The site on this ricin-type beta-trefoil lectin domain protein from Acinetobacter mixes aromatic and aliphatic side chains with glutamines and exposed backbone. A binder has to cover the nonpolar surface without leaving buried polar groups short of hydrogen-bond partners. All structures and outcomes here are computed, and none comes from a binding measurement.

Target sequence: MPTPMPYPAQTLQQKVKIKTYDGRCVDFSRSNQRSIQTSHCHDGTNQHFIFHPDQSITVQGKCLDVAGKQKHDGAEVIAYTCNGQSNQKWYLDGQRIRSADTGKCLDIYNGKMKMYSCNQNRGQKFSFIAL

Starting nanobody (VHH): QVQLVESGGGLVQAGGSLRLACIASGRTSSIKNMAWFRQAPGKEREFVAAISWSGGSTYYGESVKGRFTISRDNAKNTVYLQMNRLKPEDTAVYFCAAITLPGAWPFIIEAYQFWGQGTQVTVSS

Predicted starting complex, target first:
Amino acid sequence: MPTPMPYPAQTLQQKVKIKTYDGRCVDFSRSNQRSIQTSHCHDGTNQHFIFHPDQSITVQGKCLDVAGKQKHDGAEVIAYTCNGQSNQKWYLDGQRIRSADTGKCLDIYNGKMKMYSCNQNRGQKFSFIAL
Amino acid sequence: QVQLVESGGGLVQAGGSLRLACIASGRTSSIKNMAWFRQAPGKEREFVAAISWSGGSTYYGESVKGRFTISRDNAKNTVYLQMNRLKPEDTAVYFCAAITLPGAWPFIIEAYQFWGQGTQVTVSS
């Protein structure tokens, strides 16, 4: 059996811009310091998402979070203090980002990030640009 | 249980093209994603491109998007990296890597369990 290639226990953080189907970027709102929305793409750190091995996704030190651990379609997605709970854990399924808590998909709805049952709508398809 | 062998590296002038190949063998049915990473002298290994084994979703680093194309040939268990409009900054050892764990992030080096030995790409000005 091949041995795994040794690499150090790395703290290498991969900064990623998340692009939506219309060419905009996923954006942590500077104005309210809570909302996840879409905006024109720029180099500000409020558009730099860090994907972590523990399945969390952070922006400016806060975790992507399904507000209130809500499980229904339309639940709000925010940036919140990281607490390690399942509503802050995510995984990739093709171009979709899915909640480890519910299996629902991140979805751009009226410029805001929400949770919805996974479907084929363009609002659930993201592109990822590793910086 | 997965072995990866890279080929296609070499010396090329700026503006030129190269095509890298990575042949997977062993338990290839367990592969979820394959990727290319690169490491220039004195720099950390950085993500270049990845492709999902099913569905064919592709992912690119910002510095190579629009110039490099990752693709796969299912019949040959091979992943390719077509590198166009090469620049001296692309000079590096290029490594093929594979993920067998479901749900792992394709652009994070810690997610990759299996690695090739690397192939040198040198772009002269």

Numbering is sequential along each chain, not by an antibody scheme. At the start, the nanobody's CDR3 lies against target Phe51 and its neighbours, CDR2 meets target Leu92, Gly94 and Phe128, and the framework hydrogen-bonds to the backbone of target Ala130. Each design makes substitutions in the template, the best nanobody so far, and is compared with it.

## Design 1: positions 107 and 113

Changing phenylalanine 107 to isoleucine and glutamine 113 to threonine, both in CDR3, gives a design that underperforms in silico. In the template, Phe107 sits against target Gln14, Val16, Phe51 and Phe128, while Gln113 makes no lasting contact. The variant cannot be placed reliably on the target. A branched side chain may fill this patch less well than a flat ring.

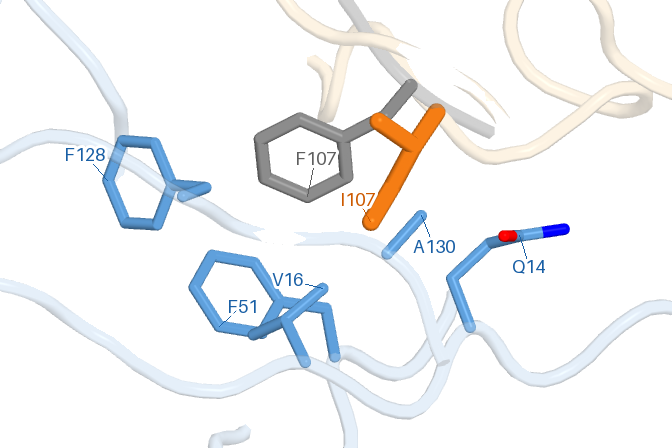
Phenylalanine 107 to isoleucine near target Val16, Phe51 and Phe128, with the old side chain gray, the new one orange and target residues blue. These views use one predicted model apiece and draw its polar contacts as dashes; the text counts only contacts that most of the models share.

## Design 2: positions 107 and 111

For phenylalanine 107 to aspartate with alanine 111 to leucine, the predicted effect is negative. Ala111 in CDR3 has no steady partner on the target, and the new complex is too uncertain to interpret. Aspartate would put a charge in the ring's largely nonpolar surroundings, probably at a cost in desolvation.

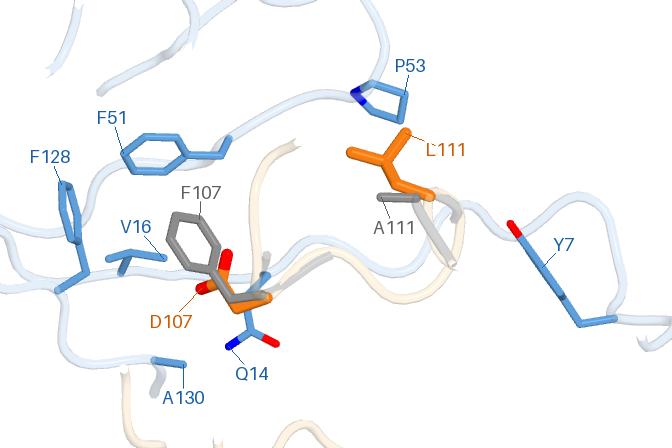
Phenylalanine 107 to aspartate and alanine 111 to leucine, overlaid on the template's pose near target Tyr7, Phe51 and Phe128.

## Design 3: positions 59 and 110

With tyrosine 59 to methionine in CDR2 and glutamate 110 to tryptophan in CDR3, the nanobody is predicted to bind worse. Its Tyr59 lies against target Leu92 and Phe128 and hydrogen-bonds to the backbone of target Gly94; its Glu110 touches target Tyr7 and Gln10. No dependable arrangement emerges after the change. Methionine lacks both ring and hydroxyl, though the bulky tryptophan could also be responsible.

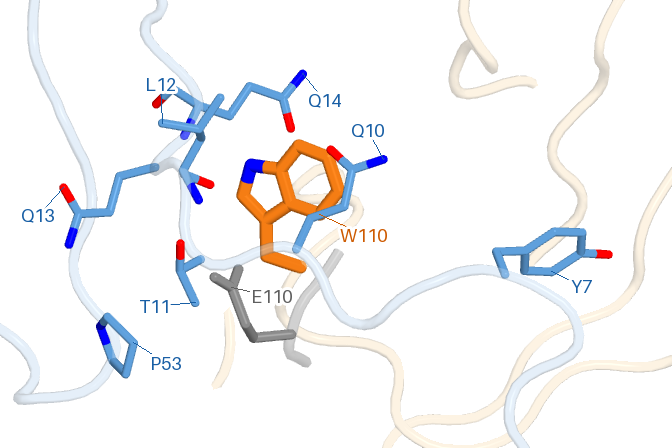
Glutamate 110 to tryptophan near target Tyr7, Gln10 and Pro53.

## Design 4: positions 99 and 102

Isoleucine 99 to histidine, paired with proline 102 to glycine, underperforms in silico. Neither CDR3 residue holds a steady contact in the template, yet the variant has no well-defined binding mode. The contacts do not explain this; glycine may loosen a loop that proline restrains.

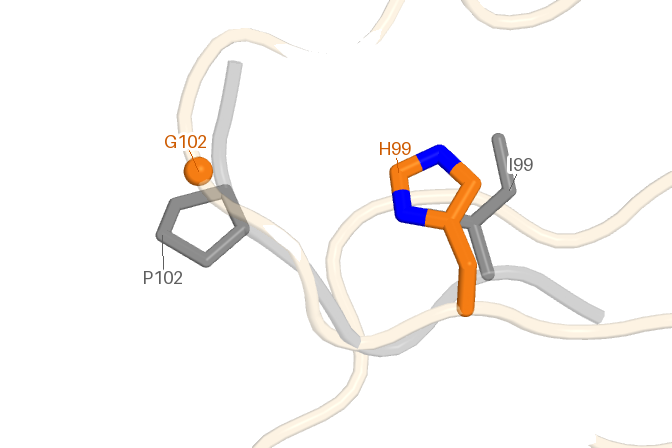
Proline 102 to glycine and isoleucine 99 to histidine, with no target residue close enough to draw.

## Design 5: positions 103 and 114

Glycine 103 to phenylalanine and phenylalanine 114 to proline, both in CDR3, have a positive predicted effect. Where Gly103 only grazes target Tyr91, the new ring rests against it. Position 114 has no steady contact before or after, so aromatic packing is a plausible explanation, though a change in loop shape may contribute. Both substitutions enter the template.

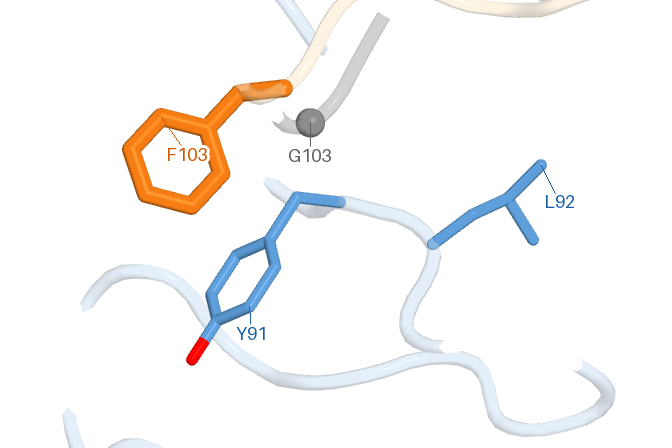
Glycine 103 to phenylalanine beside target Tyr91 and Leu92.

## Design 6: positions 99 and 103

Isoleucine 99 to threonine with phenylalanine 103 to glycine yields a design predicted to bind worse. Contact with target Tyr91 becomes marginal again, and neither residue at binder position 99 engages the target steadily. This fits a useful role for the ring at 103, although threonine could have its own effect within the nanobody.

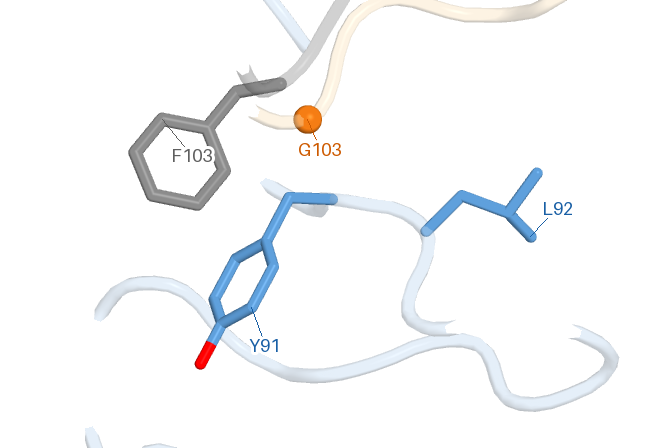
Phenylalanine 103 to glycine beside target Tyr91 and Leu92.

## Design 7: positions 105 and 109

The CDR3 pair of tryptophan 105 to phenylalanine and isoleucine 109 to valine outperforms the template in silico by a wide margin. Phe105 keeps the indole's contacts with target Phe51, Gln55, Ile57, Trp90, Tyr91 and Leu92, giving up the hydrogen bond to the backbone of target His52. Val109 settles against target Gln10, whereas Ile109 only brushes target Tyr7 and Thr11.

In the framework, Glu44 gains a hydrogen bond to target Thr11, and Phe95 reaches target Pro6. The smaller side chains may let the nanobody seat more closely, but their contributions cannot be separated. Both are carried forward.

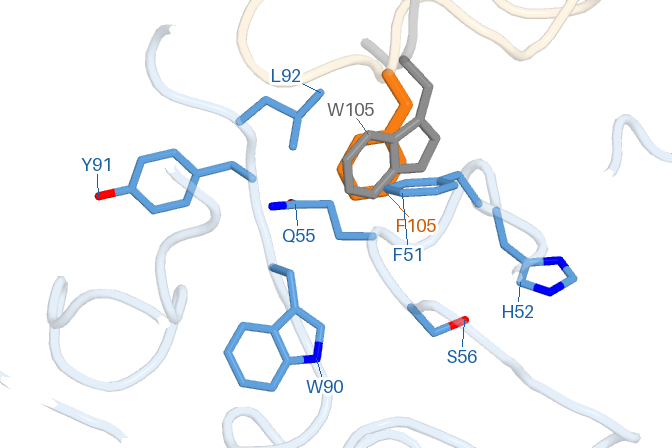
Tryptophan 105 to phenylalanine among target Phe51, His52, Trp90 and Leu92.

## Design 8: positions 103 and 108

The predicted effect of phenylalanine 103 to glycine with isoleucine 108 to leucine is negative. In CDR3, Leu108 meets target Phe51, His52 and Pro53 just as isoleucine does. Gly103, however, merely skims target Gln55, Trp90 and Tyr91, and binder Glu44 loses its hydrogen bond to target Thr11. As in design 6, the missing ring is the likelier cause.

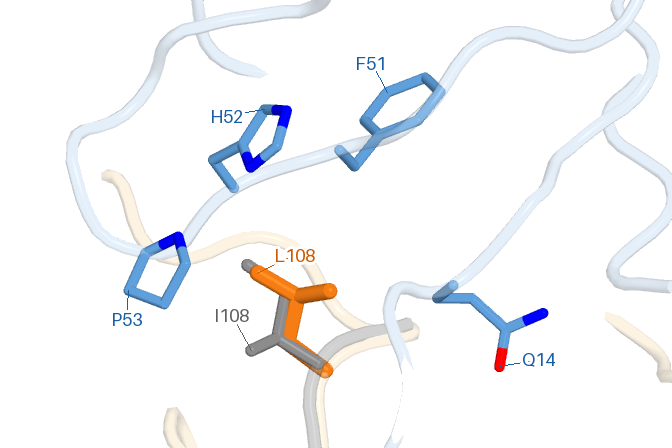
Isoleucine 108 to leucine near target Phe51, His52 and Pro53.

## Design 9: positions 105 and 112

After phenylalanine 105 to tryptophan and tyrosine 112 to alanine, the nanobody is predicted to bind far worse. The template's Phe105 nestles among target Phe51, Ile57 and Trp90, but the variant finds no convincing placement. Earlier templates accommodate tryptophan, so removing Tyr112 may matter too: although it has no steady target contact, it could support CDR3.

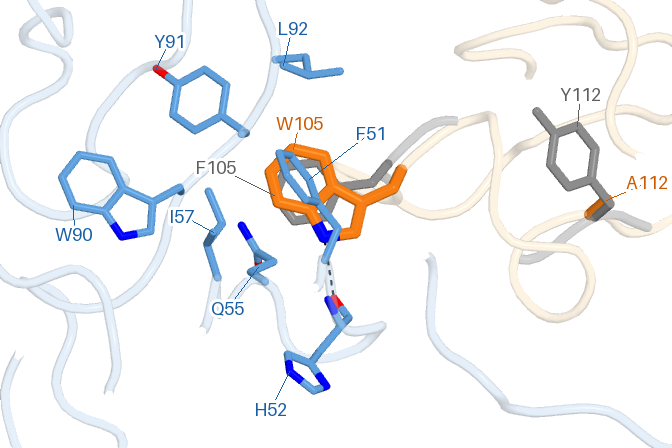
Phenylalanine 105 to tryptophan and tyrosine 112 to alanine, with target Phe51, Ile57 and Trp90.

## Design 10: positions 103 and 113

Combining phenylalanine 103 to methionine with glutamine 113 to glycine has a strongly negative predicted effect. Met103 still lies against target Tyr91, and position 113 remains without a steady partner, so the local contacts explain little. Elsewhere, binder Glu44 loses its hydrogen bond to target Thr11, and binder Val109 leaves target Gln10. Added flexibility at either substituted position might shift the loop.

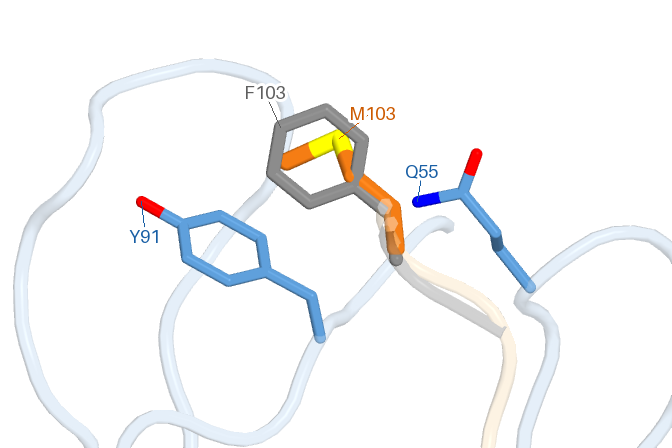
Phenylalanine 103 to methionine beside target Gln55 and Tyr91.

## Design 11: positions 103 and 107

A design with phenylalanine 103 to tyrosine and phenylalanine 107 to tyrosine greatly underperforms in silico. In the template, Phe103 contacts target Tyr91, and Phe107 is surrounded by target Gln14, Val16, Phe51, Leu92 and Phe128. Adding the hydroxyls leaves no trustworthy model of the complex. One at 107 may be hard to fit or desolvate, though either could be at fault.

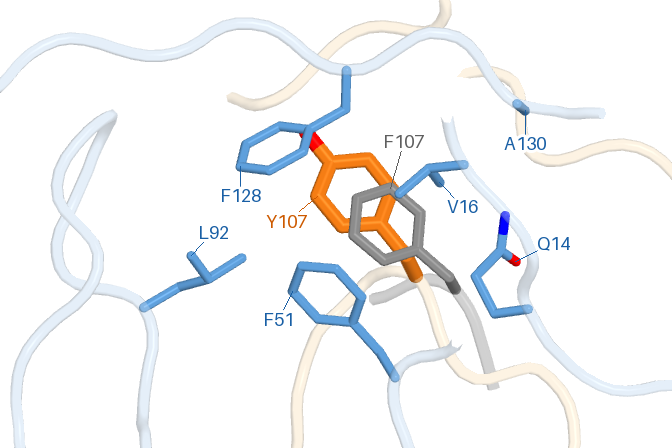
Phenylalanine 107 to tyrosine among target Val16, Phe51, Leu92 and Phe128.

## Design 12: positions 57 and 59

Serine 57 to phenylalanine and tyrosine 59 to arginine make a nanobody predicted to bind much worse. Both original CDR2 residues meet target Gly94, and Tyr59 also covers target Leu92 and Phe128. The new contacts cannot be assigned with confidence. A ring at 57 may crowd the target backbone, while arginine would bring charge to a hydrophobic surface.

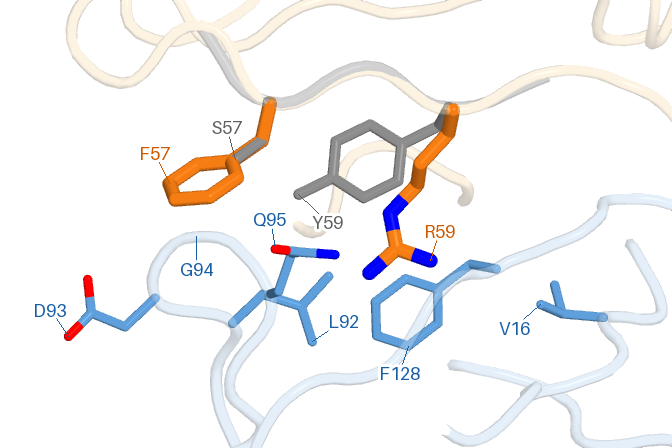
Tyrosine 59 to arginine and serine 57 to phenylalanine, overlaid on the template's pose near target Leu92, Gly94 and Phe128.

## Design 13: positions 57 and 107

For serine 57 to aspartate with phenylalanine 107 to valine, the predicted effect is large and negative. No reliable binding mode remains. Valine is probably too short to span target Val16, Phe51 and Phe128 as the ring does, and aspartate would place a charge where serine touches target Gly94.

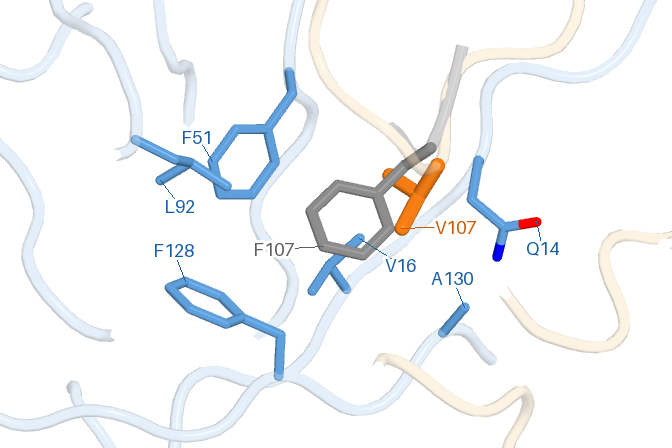
Phenylalanine 107 to valine, overlaid on the template's pose near target Val16, Phe51 and Phe128.

## Design 14: positions 108 and 110

With isoleucine 108 to leucine and glutamate 110 to serine, the design is predicted to bind better. Leu108 retains target Phe51, His52 and Pro53 and adds Gln13 and Gln14. Glu110 has no steady contact in this template, while Ser110 lightly touches target Leu12 and Pro53. Binder Glu44 gains a hydrogen bond to target Gln10, although binder Tyr59 and Phe95 part from target Leu92 and Pro6, respectively.

Leucine shows no such extra reach in design 8, so its fit may depend on the smaller neighbour at 110 or on keeping Phe103. Both substitutions join the template.

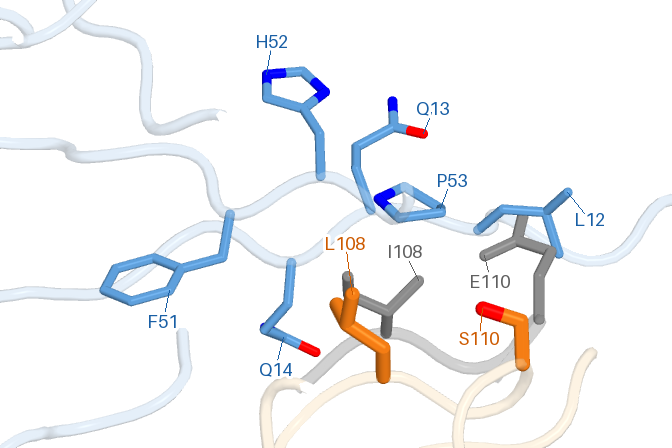
Isoleucine 108 to leucine and glutamate 110 to serine near target Leu12, Gln13, Gln14 and Pro53.

## Design 15: positions 59 and 108

Tyrosine 59 to glycine plus leucine 108 to phenylalanine underperforms heavily in silico. The variant's position on the target is unresolved. Glycine removes the side chain that meets target Gly94 and Phe128, and a rigid ring may not fit leucine's place between target Gln14 and Pro53.

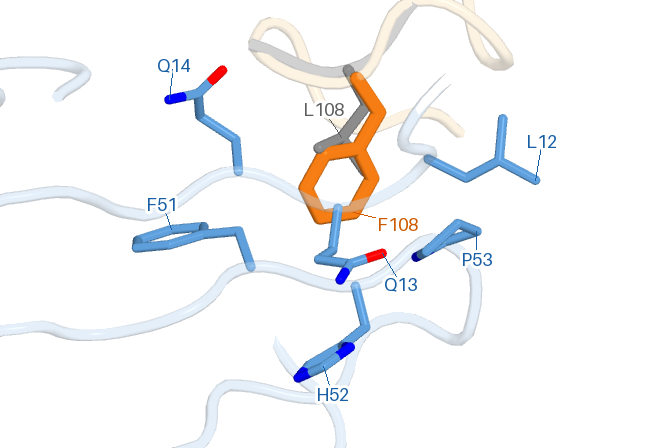
Leucine 108 to phenylalanine, overlaid on the template's pose near target Gln14, Phe51 and Pro53.

## Design 16: positions 103 and 105

Phenylalanine 103 to tryptophan and phenylalanine 105 to tyrosine together have a negative predicted effect. Trp103 keeps target Tyr91 and adds Gln55. Tyr105 preserves the ring's contacts, touches target His52 and hydrogen-bonds to the backbone of target Gln55 and Trp90. The richer contacts do not account for the outcome; perhaps the new bonds fail to repay the cost of stripping water from the hydroxyl.

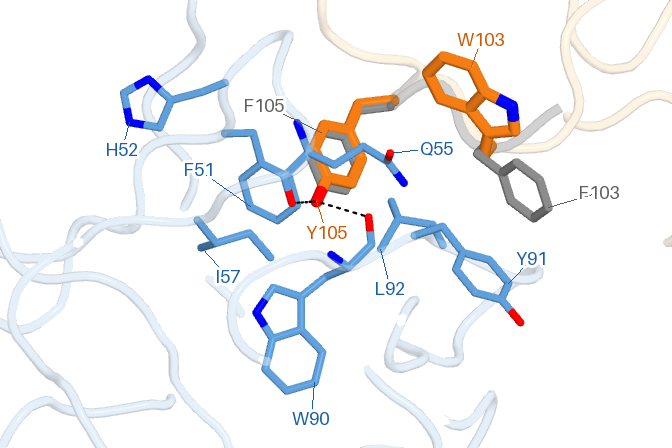
Phenylalanine 105 to tyrosine and phenylalanine 103 to tryptophan near target Gln55, Trp90 and Tyr91.

## Design 17: positions 105 and 110

Carrying phenylalanine 105 to threonine and serine 110 to glutamine, the nanobody is predicted to bind far worse. Its modelled placement is too doubtful to show new contacts. Threonine probably leaves unfilled much of the space among target Phe51, Ile57, Trp90 and Leu92, and glutamine adds length where serine just reaches target Leu12 and Pro53.

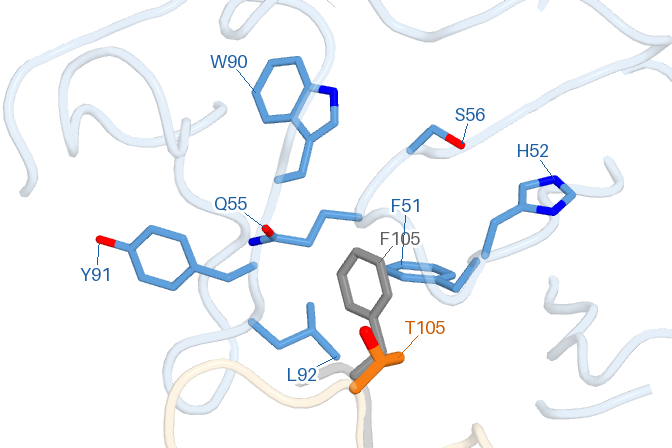
Phenylalanine 105 to threonine among target Phe51, Trp90 and Leu92.

## What the predictions favor

Design 14 is the best overall and far outperforms the starting nanobody in silico. It carries glycine 103 to phenylalanine, tryptophan 105 to phenylalanine, isoleucine 108 to leucine, isoleucine 109 to valine, glutamate 110 to serine and phenylalanine 114 to proline, and its interface is predicted with confidence.

Final sequence: QVQLVESGGGLVQAGGSLRLACIASGRTSSIKNMAWFRQAPGKEREFVAAISWSGGSTYYGESVKGRFTISRDNAKNTVYLQMNRLKPEDTAVYFCAAITLPFAFPFLVSAYQPWGQGTQVTVSS

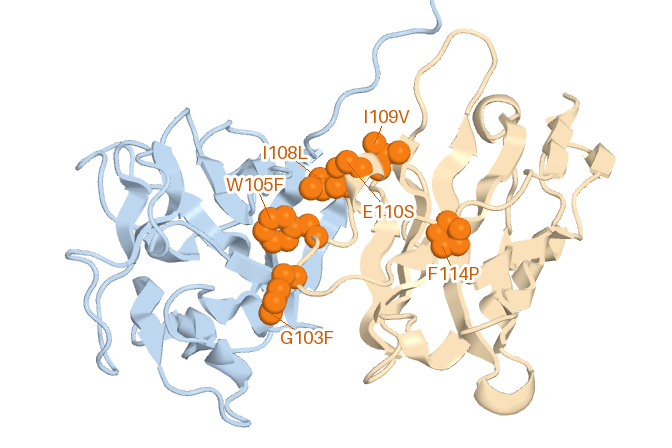
The whole final complex, with the target pale blue, the binder pale orange and side chains that differ from the start as orange spheres.

The predictions favor a hydrophobic CDR3 gathered around target Phe51. Plain phenyl rings suit binder position 103, against target Tyr91; position 105, among target Ile57, Trp90 and Leu92; and position 107, against target Val16 and Phe128. Beside them, the favored combination is leucine at 108, valine at 109 and a small serine at 110. Because the substitutions come in pairs, each individual preference is an inference.

Outside CDR3, the models favor keeping a small Ser57 and an aromatic, hydrogen-bonding Tyr59 next to target Gly94. The framework supplies further polar anchors: Glu44 bonds to target Gln10 and Thr11, and the backbones of Tyr60 and Glu62 pair with that of target Ala130.

The predictions argue against removing the rings at binder positions 59, 103, 105 or 107, adding hydroxyls or bulk to the CDR3 phenylalanines, and placing charge at 57, 59 or 107. In the core of this site, a close nonpolar fit appears to count for more than additional hydrogen bonds.